Reshaping a nanobody against Stalk-specific protein B

The target is Stalk-specific protein B of Dictyostelium discoideum, possibly a single domain of it: SFPYQCGPYSCQFGQVCRIDNGVSNCIPINDCHEVSLSTKVVGTWVDGSRGNKRFTQYDITITNNLNTNIKQIYIATDYTLRLRDHSNNSIWNVNLLPNGILTLPSYQPSINAHASFTFGLIIEGTQPANLNVLSVSF

The starting nanobody is: EVQLLESGGGEVQPGGSLRLSCAASGFTISRALMSWYRQAPGKQREWVSEIFPNGNTNYAESVKGRFTISRDNAKNTLYLQMSSLRAEDTAVYYCAKIGYEEDEDGGTHWGQGTLVTVKP

The predicted pose of the binder on its target:
Amino acid sequence: SFPYQCGPYSCQFGQVCRIDNGVSNCIPINDCHEVSLSTKVVGTWVDGSRGNKRFTQYDITITNNLNTNIKQIYIATDYTLRLRDHSNNSIWNVNLLPNGILTLPSYQPSINAHASFTFGLIIEGTQPANLNVLSVSF
Amino acid sequence: EVQLLESGGGEVQPGGSLRLSCAASGFTISRALMSWYRQAPGKQREWVSEIFPNGNTNYAESVKGRFTISRDNAKNTLYLQMSSLRAEDTAVYYCAKIGYEEDEDGGTHWGQGTLVTVKP
Repeated sequence: SFPYQCGPYSCQFGQVCRIDNGVSNCIPINDCHEVSLSTKVVGTWVDGSRGNKRFTQYDITITNNLNTNIKQIYIATDYTLRLRDHSNNSIWNVNLLPNGILTLPSYQPSINAHASFTFGLIIEGTQPANLNVLSVSF
Repeated sequence: EVQLLESGGGEVQPGGSLRLSCAASGFTISRALMSWYRQAPGKQREWVSEIFPNGNTNYAESVKGRFTISRDNAKNTLYLQMSSLRAEDTAVYYCAKIGYEEDEDGGTHWGQGTLVTVKP
């Protein structure tokens, strides 16, 4: 949520906390070219055992556009993260913190230069969850 | 044509173990979202476990820690290892290939089922 503490600065809605070797800046989200998020629909189905609810599986890919490693990334979620069964079993290969922020799992300490990292989730309905980069450290 | 053939069901005492198999044909099991479901007499079919193309697994809370889903991609076969079985696990167990609507053949494909009976 906002404001988001970014070293000595408080980032406002629409900003990303950019931490370049310990130097913090709040930048407009549209200027954050260091990292990209993309969403791919894997598939959609209706589940008769869950009241004929419709579910969609997504792959979310974090791409590091830098010539150096991303050491840490935090991604905000909101009410649109309608995980199947309201369960952390419906999101994997990523760490969902109690405050609803996503970050790299402990077994993935960084994203190498020009590499990507993909996690998955199952959402009720066909509308993707809103995911926004809050901070990126490199 | 998608075909799913379950086997391995039978009678077992409480606390016992069984391994269910599901031989798949007509598709590549490692590219599909595969699930086990079960249906006890007089009850609705309920989800038990799933394995994703990337190998990640999920379990219903009632079976977590007791059941393990796995697959052998070379044999195109899905497995459910069941341990610490209880009377409430008695059901017909079904293998399912979730049919993504985006795929031409669309719908969920079911096997014929295999009966597991845990004696009281």

The site spans target strands bearing T44, W45, Q57 and I122, and target loops bearing R50, R84, N89 and W92. Residues not marked as the target's belong to the nanobody, whose binding loops are CDR1, CDR2 and CDR3. Numbering runs sequentially along each chain, without an antibody scheme.

All structures and effects come from comparing computer predictions of the interface, not from measurement. Each variant is judged against the parent sequence, the best design so far, and only improvements carry forward.

Problem: What does E102V, in CDR3, do?

Solution: Predicted binding is far weaker. E102 lies against target G43 and T44 and hydrogen-bonds to that threonine's side chain and backbone. Valine's side chain cannot form such bonds, which may matter, but the variant has no reliable placement to inspect.

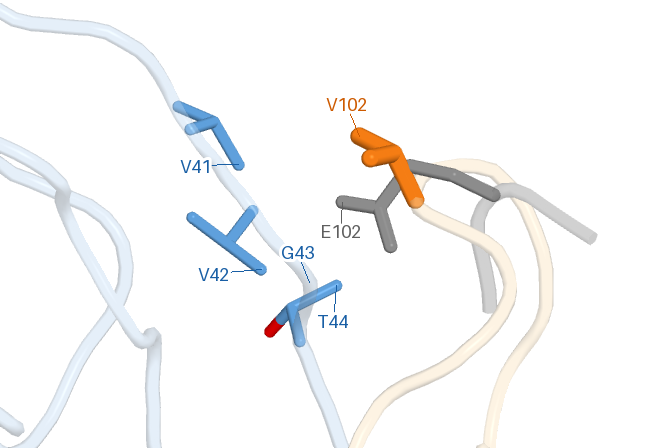
E102V beside target V41 to T44, with the old side chain gray, the new one orange and target residues blue. In every panel, a dashed line is a polar contact in that particular model; only those that persist from model to model count as bonds in the text.

Problem: How does I98Y, also in CDR3, fare?

Solution: By the model, this variant is much less likely to bind. I98 makes a nonpolar contact with target W45. The bulkier tyrosine may fit poorly in this setting, though the complex is too uncertain to tell.

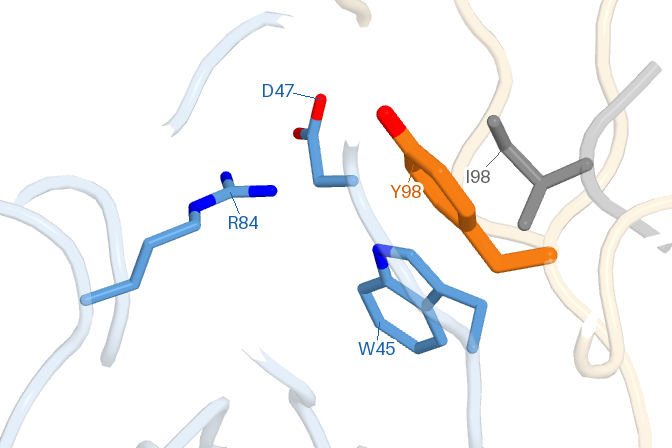
I98Y near target W45, D47 and R84.

Problem: What follows from N56F in CDR2?

Solution: Predicted binding is essentially unchanged, so the parent sequence stays. Phenylalanine rests against target W92 as asparagine does, while F52 loses touch with target I122. The ring finds no new partner.

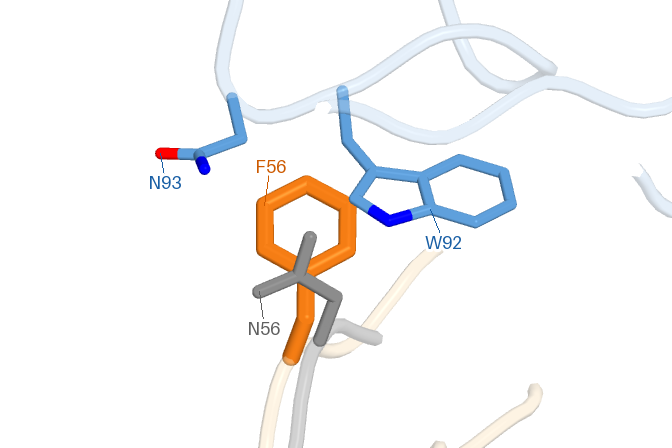
N56F with target W92 and N93.

Problem: What happens with N56Y/E101Y, spanning CDR2 and CDR3?

Solution: The pair makes predicted binding much weaker. In the parent sequence, N56 touches target W92, while E101 pairs backbones with target T44 and forms a salt bridge with target R54. Losing that charge could hurt, but the variant's position is uncertain and neither change is tested alone.

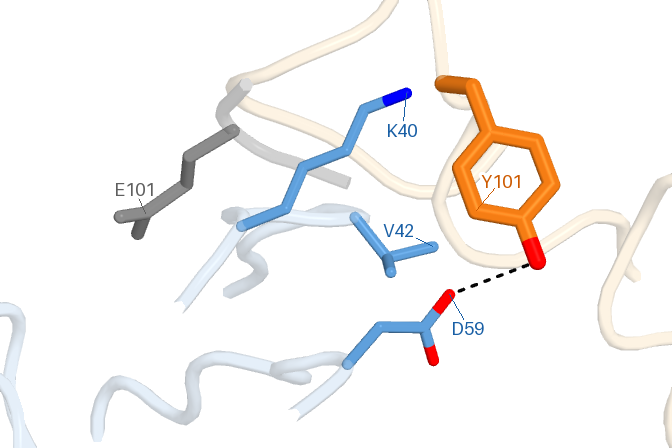
E101Y near target K40, V42 and D59, with the old binder overlaid on the new pose.

Problem: How does CDR3 respond to E102T?

Solution: Predicted binding is probably weaker. Threonine keeps none of glutamate's contacts with target G43 and T44, perhaps for lack of reach. Elsewhere, framework Y37 gains a hydrogen bond to target R50, and W47 replaces N58 in packing against target N89.

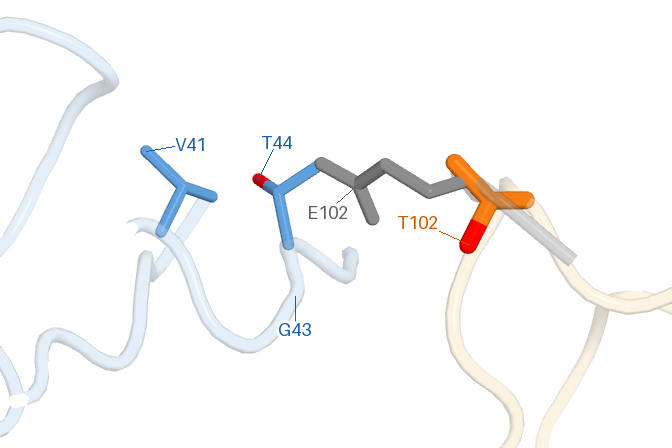
E102T with target V41, G43 and T44.

Problem: And E102M, at the same position?

Solution: The model makes this variant less likely to bind and cannot place it reliably. Methionine has length but lacks the carboxylate, so lost hydrogen bonding to target T44 is a plausible cause.

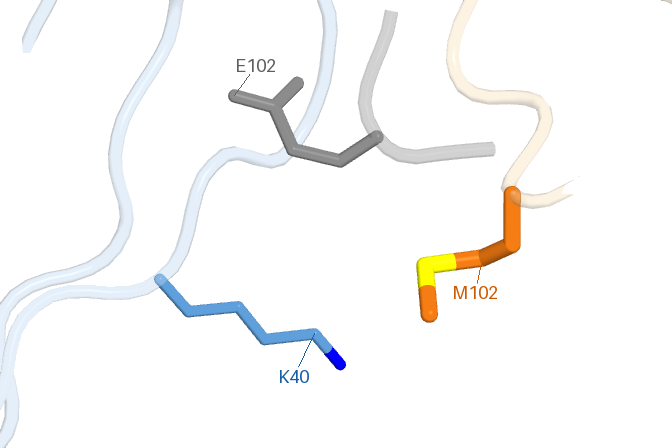
E102M near target K40, with the old binder overlaid on the new pose.

Problem: What is the effect of F52Y in CDR2?

Solution: Predicted binding is stronger, and F52Y joins the parent sequence. Phenylalanine sits against target Q57, W92 and I122. Tyrosine keeps the last two, adds target N89 and S90, and hydrogen-bonds to target R84 and S90. Its hydroxyl seems to suit the polar rim of this nonpolar patch.

Nearby, E50 gains a salt bridge to target R50 but approaches the like-charged target D85, while N56 and N58 lose contacts.

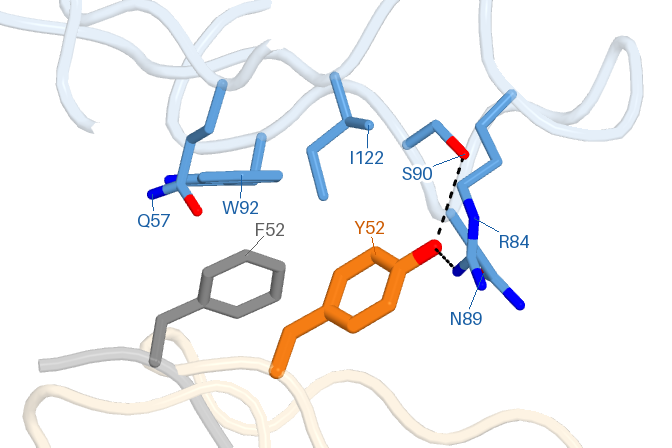
F52Y among target Q57, R84, N89, S90, W92 and I122.

Problem: What does I98Y/E102P do in CDR3?

Solution: This variant is far more likely to bind, by the model, and both changes are kept. Y98 meets target W45 as isoleucine does, while P102 gives up glutamate's contacts with target G43 and T44. The nanobody shifts: in CDR1, R31 gains a backbone hydrogen bond to target Q57 and a salt bridge to target D59, and L33 reaches target R84.

Proline restricts the backbone and may reshape the loop to accommodate tyrosine. However, E102P is untested alone, and the earlier I98Y variant lacks Y52, so neither change can take the credit.

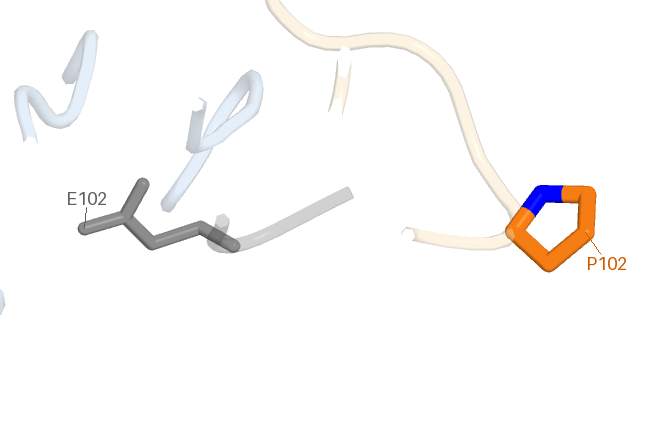
E102P, with the old binder overlaid on the new pose and no target residue close enough to draw.

Problem: How does N54G, in CDR2, compare?

Solution: It gives stronger predicted binding and is carried forward. Asparagine leans on target W92, which glycine only grazes. The contacts do not explain the gain, though glycine may ease crowding or loop strain.

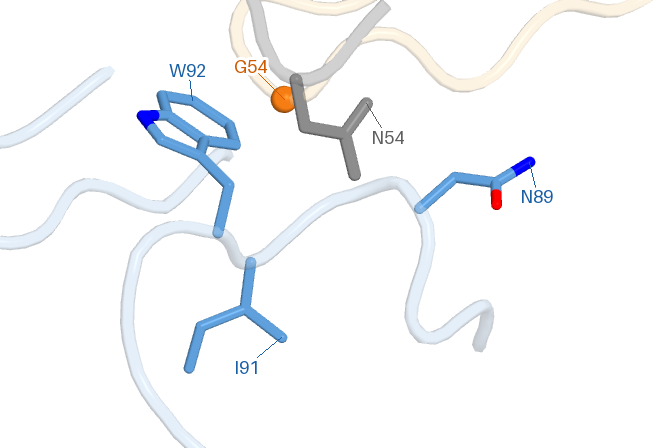
N54G near target N89, I91 and W92.

Problem: What comes of G107D in CDR3?

Solution: The modelled likelihood of binding is about the same, so glycine stays. G107 brushes target T44 and W45, whereas aspartate finds no lasting partner. New hydrogen bonds from N56 and N58 to target N89 may offset the lost backbone bond between G106 and target V46.

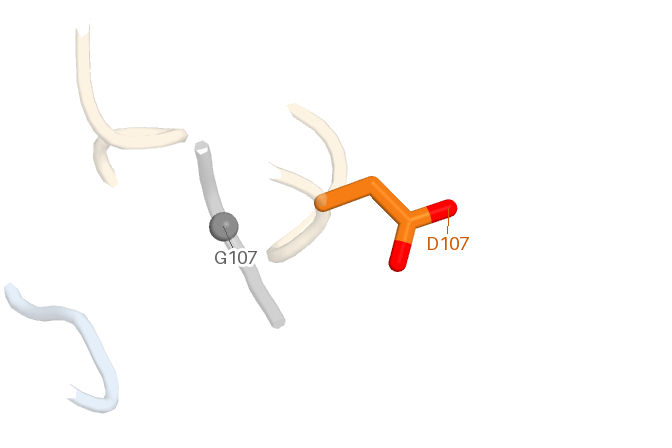
G107D, with the old binder overlaid on the new pose and no target residue within drawing range.

Problem: How does CDR2 respond to P53V?

Solution: Predicted binding weakens. Both residues touch target W92, but Y52 loses its hydrogen bond to target S90. Proline's rigidity may help aim the neighbouring tyrosine.

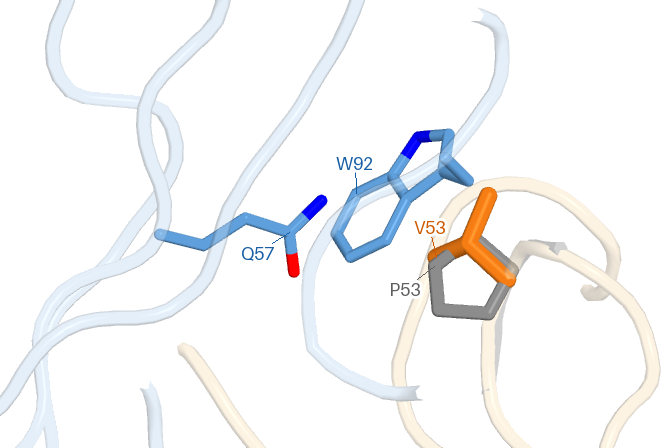
P53V with target Q57 and W92.

Problem: What about Y52F/G107E, in CDR2 and CDR3?

Solution: Binding is less likely, by the model. Phenylalanine retains the ring's packing but loses the hydrogen bonds to target R84 and S90, and E107 makes no stable contact. The nanobody shifts, and L33 leaves target W45 and R84. The missing hydroxyl is a reasonable suspect given F52Y, but G107E may contribute.

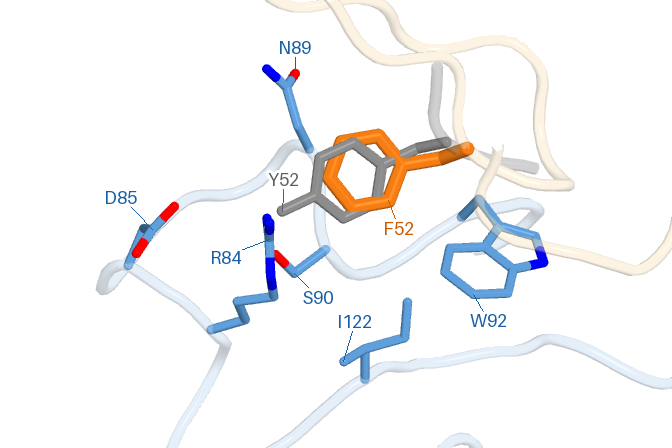
Y52F among target R84, D85, N89, S90, W92 and I122.

Problem: How does N56T/Y98W, in the same two loops, fare?

Solution: Predicted binding is weaker. Threonine preserves asparagine's packing and hydrogen bond with target N89. Tryptophan keeps tyrosine's contact with target W45 and adds target D47, but L33 loses target W45. The larger ring may displace that leucine, outweighing new backbone bonds to target T44, though neither change is isolated.

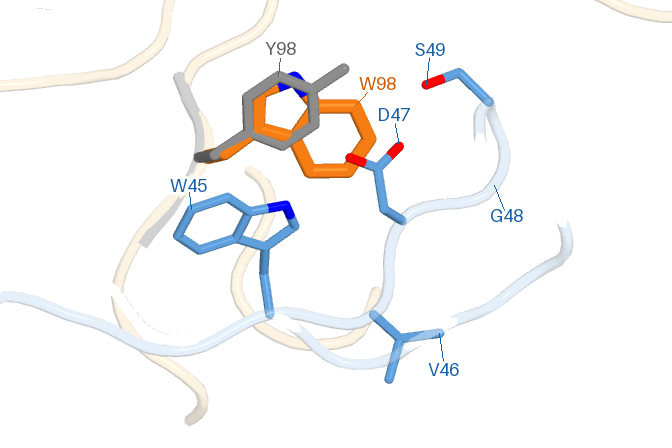
Y98W beside target W45 to S49.

Problem: What does R31S do in CDR1?

Solution: Predicted binding holds roughly level, and arginine stays. Both residues hydrogen-bond to target Q57 through their backbone, which may be why the side chain matters little.

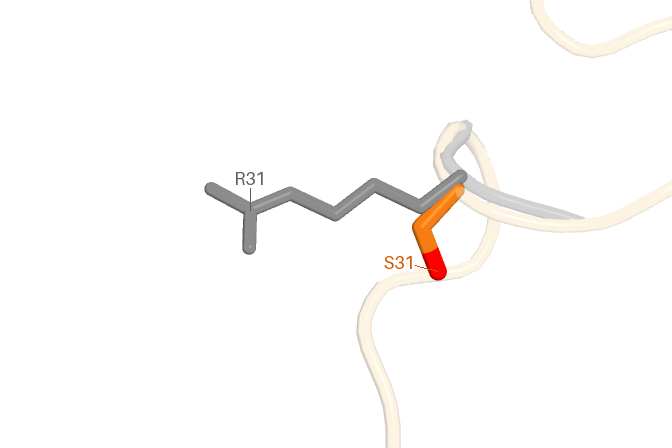
R31S, with no target residue close enough to draw.

Problem: What is the effect of G54M in CDR2?

Solution: The model finds this variant less likely to bind. Methionine presses against target W92, which glycine hardly reaches, and Y37 and D103 gain contacts too. Since asparagine also trails glycine here, small size or backbone freedom may count for more than added contact.

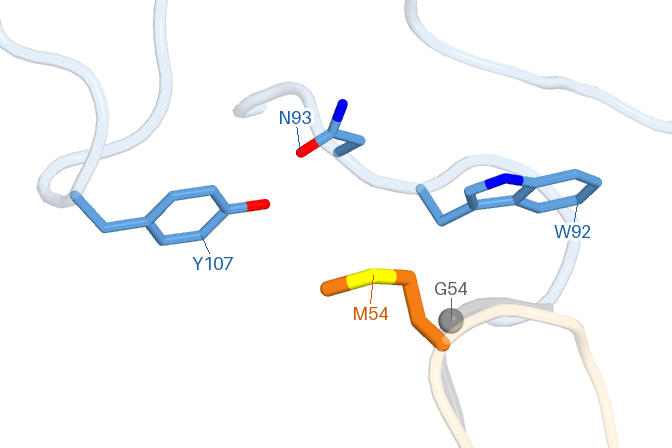
G54M near target W92, N93 and Y107.

The best design carries F52Y/N54G/I98Y/E102P and has far stronger predicted binding than the start: EVQLLESGGGEVQPGGSLRLSCAASGFTISRALMSWYRQAPGKQREWVSEIYPGGNTNYAESVKGRFTISRDNAKNTLYLQMSSLRAEDTAVYYCAKYGYEPDEDGGTHWGQGTLVTVKP

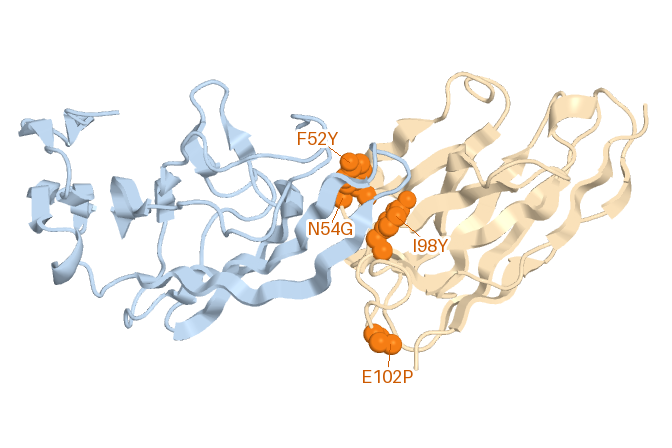
The final complex, with the target pale blue, the nanobody pale orange and changed side chains as orange spheres.

For this target, the predictions favor tyrosine at 52, with packing against target I122 and hydrogen bonds to target R84 and S90, followed by proline at 53 against target W92 and glycine at 54. Around these, acidic E50 pairs with target R50 and R84, and polar N56 bonds to target N89. L33 and Y98 cover target W45, although that tyrosine is favored only in designs that also carry Y52 and P102. D103 pairs with target R54, while positions 31 and 106 contribute through their backbones.

The predictions argue against valine at 53, asparagine or methionine at 54 and, in the starting design, valine, methionine and probably threonine at 102. They also disfavor the pairs N56Y/E101Y, Y52F/G107E and N56T/Y98W, and show no clear gain from a ring at 56 or an acid at 107.